The target was a GyrI-like domain-containing protein from Bacillaceae.

Target sequence: MCQVVSRDFKVVAMKHQGRFEDYAVLVPQAAQQFLKRMPDFSGTEVTLYEPKLGETHIEGIFYVGILVEEKPESLPEEMEFLEIQQSYGMITGKGNEIGRLYSTIDEWIDKQGHKRELAGSYIIETYHPVENDVEMVEIFIPIHA

Starting binder: MVEKLKKDLEEEMKDLSPEIRKELEPILKKLMKQAEEALEENPGNKFIQFLIMLSFGRLFYNEMEELKKKQ

The two are predicted to dock like this:
């Protein structure tokens, strides 16, 4: 269920900023904006989240976009290309259990003795289409290699 | 859709103390109403609807975990 993986994520996405407590509203709104700009996109949907660094860190950066195979030759002004090569603690599960998934991977990372990479990195979620009424998410927590 | 999320979150609460559950019930009601309103504003896009459900589920779970720390 939980594992350590190395990934090279190539992402085309729109950058957003807001209070962590508002993300339940802001993230779906950001997804609407992305789909308006890329109505015919083909790729795995992804979100990237700046990790919360402490109690006084109330606002963060997040991205909504898609995974791509290679850097595009051109992008609309509102889009960015990101390439992130990193080690992660990874868990896969049903989207409706996401709070439990985060608790599980957090506990697993601690038990394995890995250190989280908090500054200059992103927590990554990838979303997988439902073929059998199961909506799946993969969660990638950045860790020190 | 919201009904299933609400039932799943109520299942998460069932092993908590009565005091914690009493504090969580108004929070659950508020968040499920907000999720329902967000879904009504976003008909016809399954990815956005999935993100709404996932985002409000996560928000409630975080509230639950914060209350457990105080108790």
């Amino acid at each position: 269920m939980c594992q350590v993986v190395s990934r090279d994520f190539k992402v085309v996405a729109m950058k957003h900023q807001g209070r962590f407590e508002d993300y339940a509203v802001l993230v779906p709104q950001a997804a609407q904006q992305f789909l308006k700009r890329m109505p015919d996109f083909s790729g795995t949907e992804v979100t990237l989240y700046e990790p919360k660094l402490g109690e006084t860190h109330i606002e963060g950066i997040f991205y909504v976009g898609i995974l791509v195979e290679e850097k595009p030759e051109s992008l609309p002004e509102e889009m960015e290309f990101l390439e992130i090569q990193q080690s992660y603690g990874m868990i896969t599960g049903k989207g409706n259990e996401i709070g439990r998934l985060y608790s599980t991977i957090d506990e697993w990372i601690d038990k394995q003795g890995h250190k989280r990479e908090l500054a200059g990195s992103y927590i990554i979620e990838t979303y997988h289409p439902v073929e059998n009424d199961v909506e799946m998410v993969e969660i990638f927590i950045p860790i020190h290699a | 859709m919201v009904e299933k999320l609400k039932k799943d979150l109520e299942e998460e609460m069932k092993d908590l103390s009565p005091e914690i559950r009493k504090e969580l019930e108004p929070i659950l009601k508020k968040l499920m109403k907000q999720a329902e309103e967000a879904l009504e504003e976003n008909p016809g896009n399954k990815f956005i609807q999935f993100l709404i459900m996932l985002s409000f589920g996560r928000l409630f779970y975080n509230e639950m975990e914060e209350l457990k720390k105080k108790q």

All structures and binding effects here were computed, not measured, and may be mistaken.

## Candidate 1

The binder's alanine 38 was changed to phenylalanine and arginine 58 to leucine. Ala38 had no steady contact, while Arg58 touched target Ile98 and formed a salt bridge with Glu125. Computed binding went up, making this the working design. In a shifted pose, Phe38 lay against target Pro28, Gln29 and Gln32, and Leu58 against Tyr23, Tyr49 and Tyr102. Either change may have helped by burying nonpolar surface.

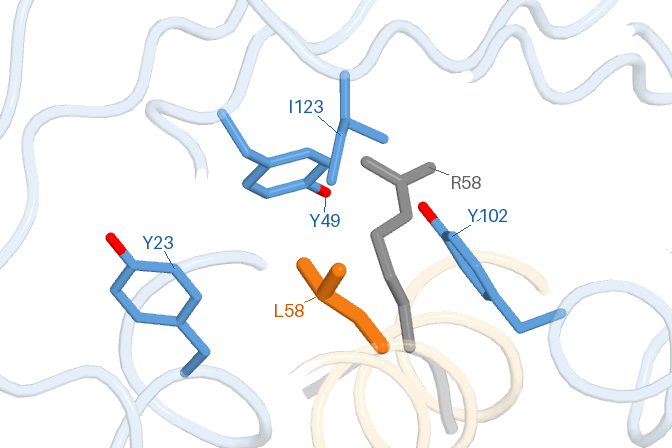
Arginine 58 (gray) to leucine (orange), with target Tyr23, Tyr49 and Tyr102 (blue). In every panel, a dashed line is a polar contact in that particular model; a bond that most other predictions lack is treated as absent in the text.

## Candidate 2

Phenylalanine 50 went to asparagine, and leucine 58 back to arginine. Phe50 had touched target Ile98, Tyr127 and Val134, and Leu58 the three tyrosines. Computed binding rose, and both changes were kept. Asn50 retained Ile98 and Tyr127, while Arg58 met Tyr49 and Tyr102 without its former salt bridge. The contacts did not reveal which change helped.

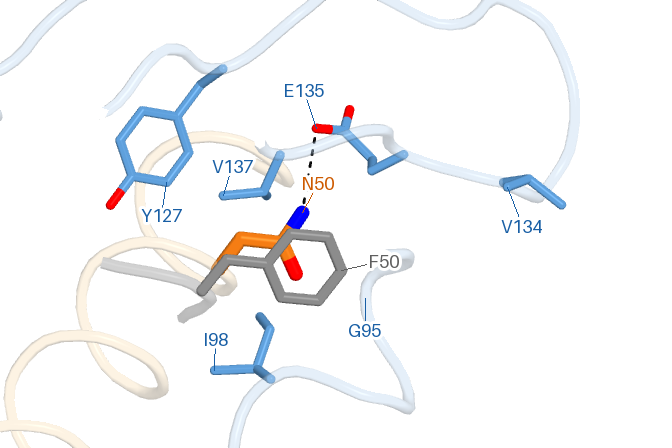
Phenylalanine 50 to asparagine, with target Ile98, Tyr127 and Val134.

## Candidate 3

This candidate combined asparagine 50 to phenylalanine with leucine 54 to isoleucine. Both old residues touched target Ile98 and Tyr127, and Leu54 also reached Tyr102, Glu125 and Ile139. Computed binding went down. Phe50 met target Gly95, Tyr127 and Glu135, while Ile54 gained Gly95 but lost Tyr102, Glu125 and Ile139, a possible cause.

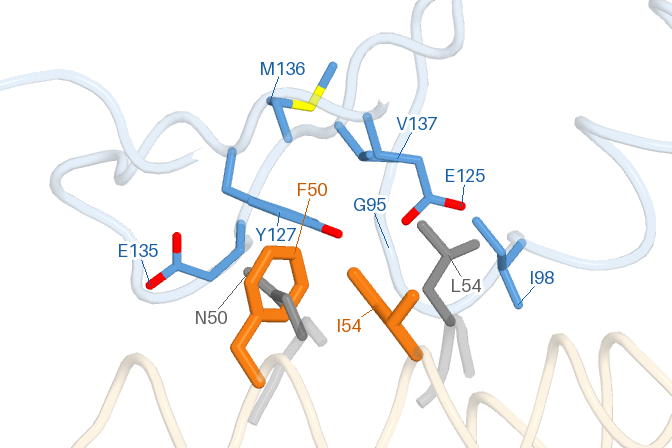
Asparagine 50 to phenylalanine and leucine 54 to isoleucine, with target Gly95, Ile98 and Tyr127.

## Candidate 4

Asparagine 50, beside target Ile98 and Tyr127, was changed to histidine. Computed binding fell. His50 kept both neighbors, added Gly95 and hydrogen-bonded to Glu135, so the contacts offered no clear explanation.

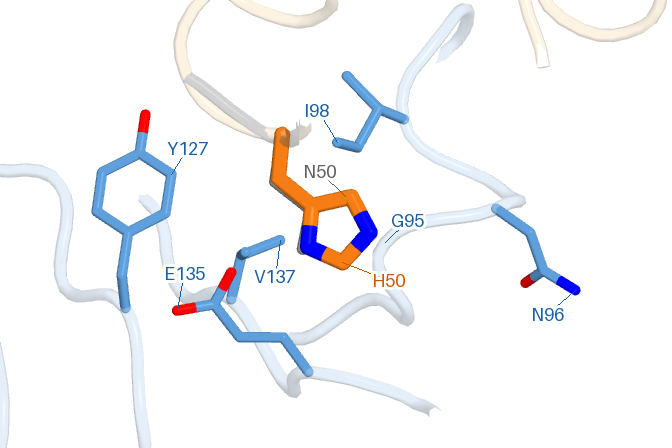
Asparagine 50 to histidine, with target Ile98, Tyr127 and Glu135.

## Candidate 5

Next came isoleucine 52 to tyrosine and tyrosine 61 to serine. Ile52 rested on target Pro28; Tyr61 lay along Tyr102 and Ser103 and hydrogen-bonded to Asp106. Computed binding went down sharply. Tyr52 still met Pro28, but Ser61 hardly reached its neighbors. Losing the ring and its hydrogen bond probably hurt, though Tyr52 may have contributed.

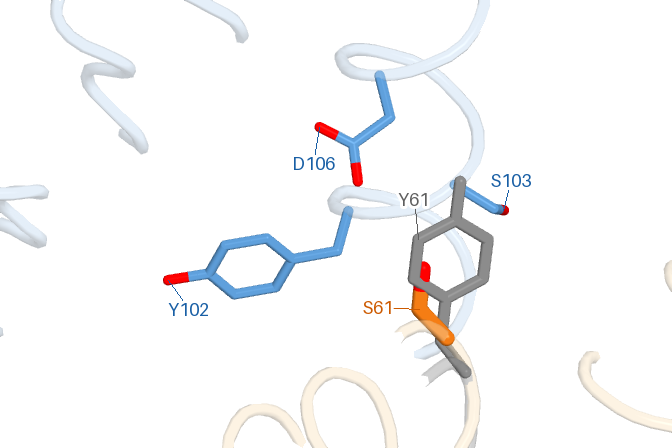
Tyrosine 61 to serine, with target Tyr102, Ser103 and Asp106.

## Candidate 6

Arginine 58, which lay against target Tyr49 and Tyr102, was changed to valine. The result was a large drop in computed binding. The pose shifted, and Val58 kept only Tyr49. A short, branched side chain probably could not cover these aromatic rings as arginine's long one had.

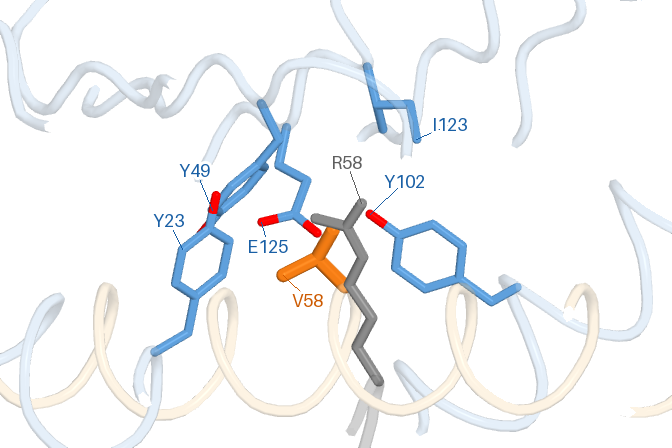
Arginine 58 to valine, with target Tyr49 and Tyr102.

## Candidate 7

Leucine 54 to isoleucine was tested alone, at the site lined by target Ile98, Tyr102, Glu125, Tyr127 and Ile139. Computed binding fell steeply. Ile54 again reached only Gly95, Ile98 and Tyr127. The two side chains are equal in size, so branching nearer the backbone likely spoiled the fit. This change could account for the decline in candidate 3 without any harm from Phe50.

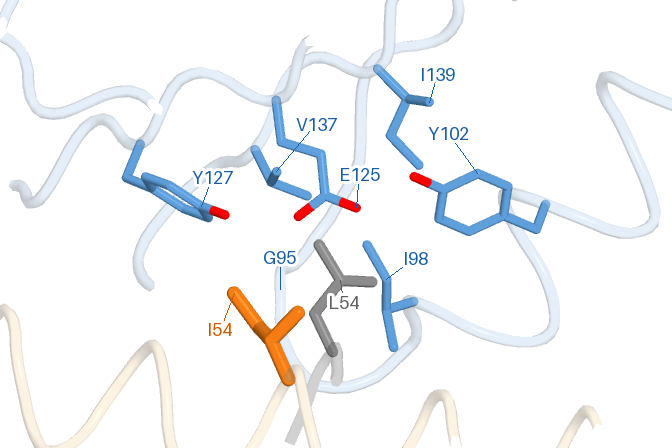
Leucine 54 to isoleucine, with target Ile98, Tyr102, Tyr127 and Ile139.

## Candidate 8

In the binder's first helix, glutamate 11, which only grazed target Arg100, went to glutamine. Computed binding stayed about level, and the change was not kept. Gln11 made no steady contact, suggesting that this peripheral charge mattered little.

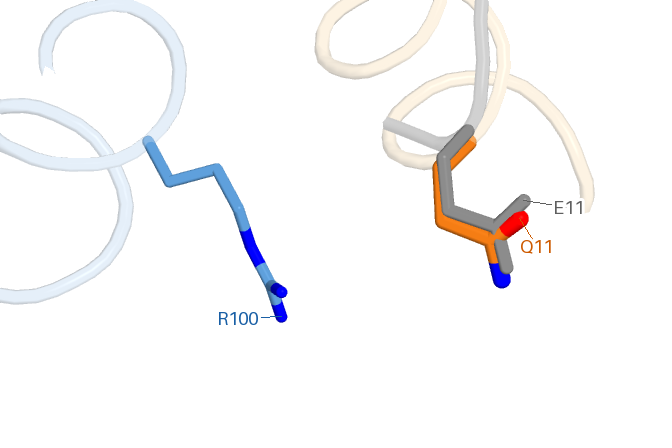
Glutamate 11 to glutamine, with target Arg100.

## Candidate 9

Asparagine 50 to tyrosine was paired with arginine 58 to valine. Asn50 had touched target Ile98 and Tyr127, and Arg58 had touched Tyr49 and Tyr102. Computed binding went far down. In a shifted pose, binder Tyr50 traded Ile98 for Gly95 and Glu135, while Val58 met both target tyrosines. Valine had been costly alone, so Tyr50's share was unclear.

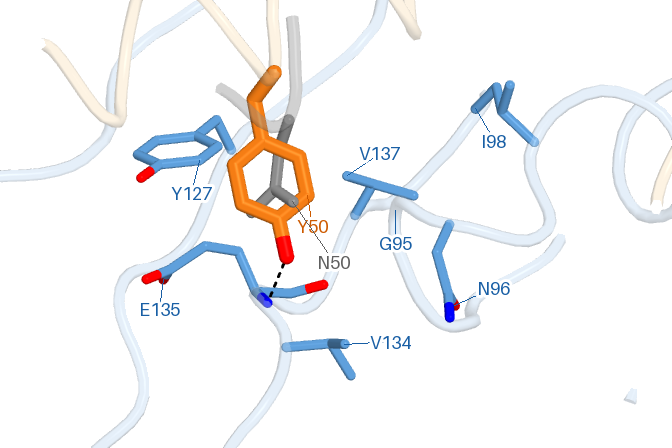
Asparagine 50 to tyrosine, with target Gly95, Tyr127 and Glu135.

## Candidate 10

Asparagine 45, in a binder loop, went to tyrosine, and methionine 53 to valine. Asn45 had brushed target Leu35, and Met53 had rested on Ile98. Computed binding dropped heavily. The binder repositioned, with Tyr45 against target Asp106 and hydrogen-bonded to Asp110, and Val53 just grazing Ala24. Either change could have unsettled the earlier arrangement.

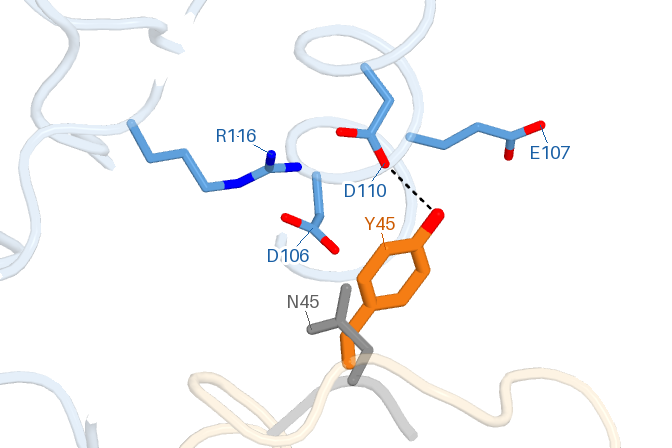
Asparagine 45 to tyrosine, with target Asp106 and Asp110.

## Candidate 11

Leucine 9, which sat against target Gly99, was changed to isoleucine. Computed binding went down by a wide margin. Ile9 had no steady target contact. Glycine offers only backbone to lean on, and leucine's shape may have been better at reaching it.

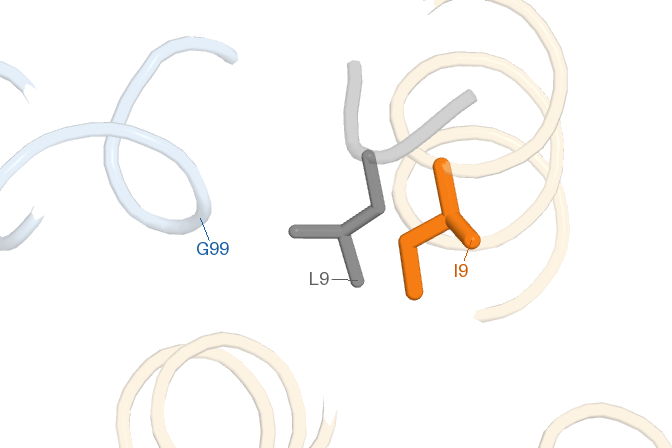
Leucine 9 to isoleucine, with target Gly99.

## Candidate 12

The changes were asparagine 50 to methionine and glutamate 66 to phenylalanine. Asn50 touched target Ile98 and Tyr127; Glu66 had no steady partner. Computed binding was essentially unchanged, so candidate 2 remained the working design. Met50 added target Glu135 and Val137, while Phe66 stayed out of the interface. The flexible methionine seemed to be tolerated, without evident benefit from its extra contacts.

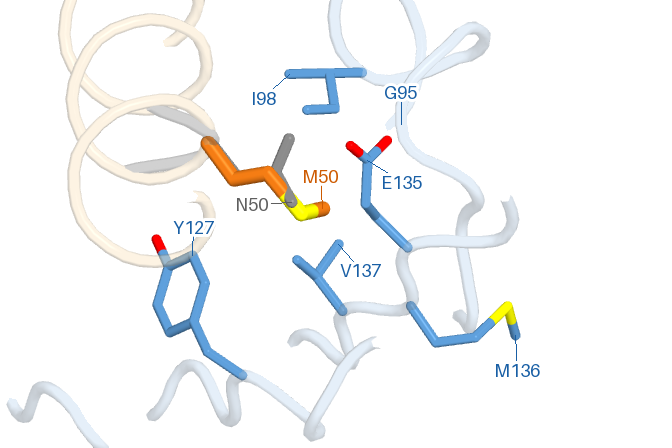
Asparagine 50 to methionine, with target Ile98, Tyr127, Glu135 and Val137.

## Candidate 13

Isoleucine 48, facing Ala31, Gln32 and Leu35 on a target helix, was changed to leucine. Computed binding went up, and this became the working design. Leu48 kept Ala31 and Leu35 but left Gln32. Elsewhere, binder Glu12 gained a salt bridge to target Arg100, and binder Phe38 regained target Pro28. The benefit may have come from these adjustments across the interface.

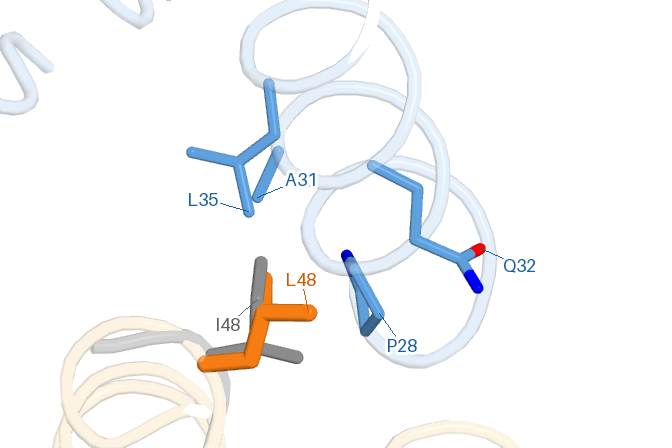
Isoleucine 48 to leucine, with target Ala31, Gln32 and Leu35.

## Candidate 14

Glutamate 12 went to arginine and phenylalanine 38 to alanine. Glu12 had paired with target Arg100 and hydrogen-bonded to Ser103, while Phe38 covered Pro28 and Gln32. A steep fall in computed binding followed. Arg12 merely brushed target Gly99, and Ala38 kept only Gln32. Reversing the charge near Arg100 and removing the ring were both plausible causes.

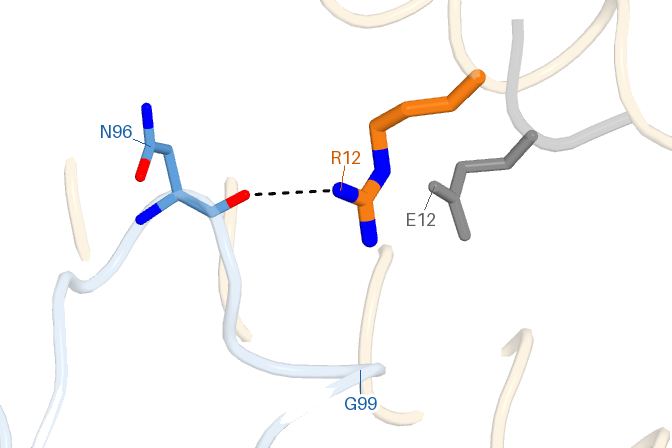
Glutamate 12 to arginine, with target Asn96 and Gly99.

## Candidate 15

Isoleucine 52 to threonine came with serine 55 to alanine. Ile52 lay on target Pro28, and Ser55 lightly touched Val27 and Tyr49. Computed binding declined. Both new residues met Pro28, but binder Glu12 lost its salt bridge to target Arg100. That loss, or threonine's more polar surface against the proline, may have been responsible.

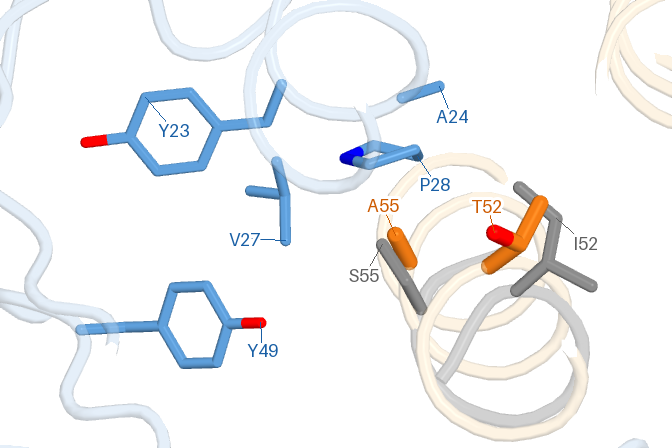
Isoleucine 52 to threonine and serine 55 to alanine, with target Val27, Pro28 and Tyr49.

## Candidate 16

Lysine 46 was changed to histidine and tyrosine 61 to asparagine. Lys46 had touched target Glu135, and Tyr61 had covered Tyr102, Ser103 and Asp106. Computed binding went down greatly. His46 added target Val130 and a hydrogen bond to Glu135, and Asn61 preserved the hydrogen bond to Asp106. Together with candidate 5, this hinted that Tyr61's ring mattered, though neither candidate isolated it.

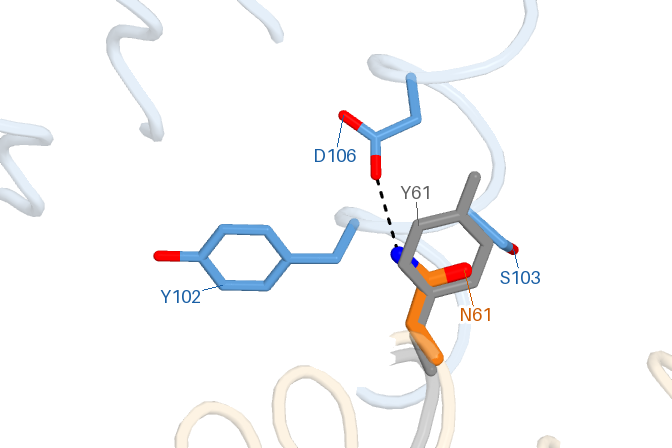
Tyrosine 61 to asparagine, with target Tyr102, Ser103 and Asp106.

## What the predictions favored

Candidate 13 was the best design, with computed binding far above the start. It carried alanine 38 to phenylalanine, isoleucine 48 to leucine and phenylalanine 50 to asparagine, with Arg58 restored.

Final binder: MVEKLKKDLEEEMKDLSPEIRKELEPILKKLMKQAEEFLEENPGNKFLQNLIMLSFGRLFYNEMEELKKKQ

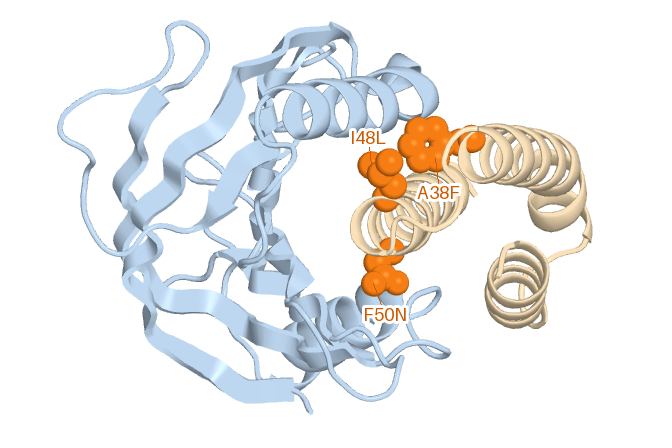
The final complex, with the target pale blue, the binder pale orange and side chains that differ from the start as orange spheres.

The binder's third helix carried most of the modelled interface. There the predictions favored leucine at 54 among target Ile98, Tyr102 and Tyr127, leucine at 48 against Ala31 and Leu35, and a long side chain such as arginine at 58 against Tyr49 and Tyr102. Position 50 accepted asparagine or methionine. Binder Phe47 and Leu51 also met target Tyr127 but were never varied. In the first helix, leucine was preferred at 9, beside target Gly99. Paired changes suggested, less firmly, an acidic residue at 12 facing target Arg100 and aromatic rings at 38 and 61.

The predictions argued against isoleucine at 9 or 54, valine at 58 and histidine at 50, and probably against a positive charge at 12 or a small polar residue at 61. Side-chain shape appeared to matter more than simply adding contacts.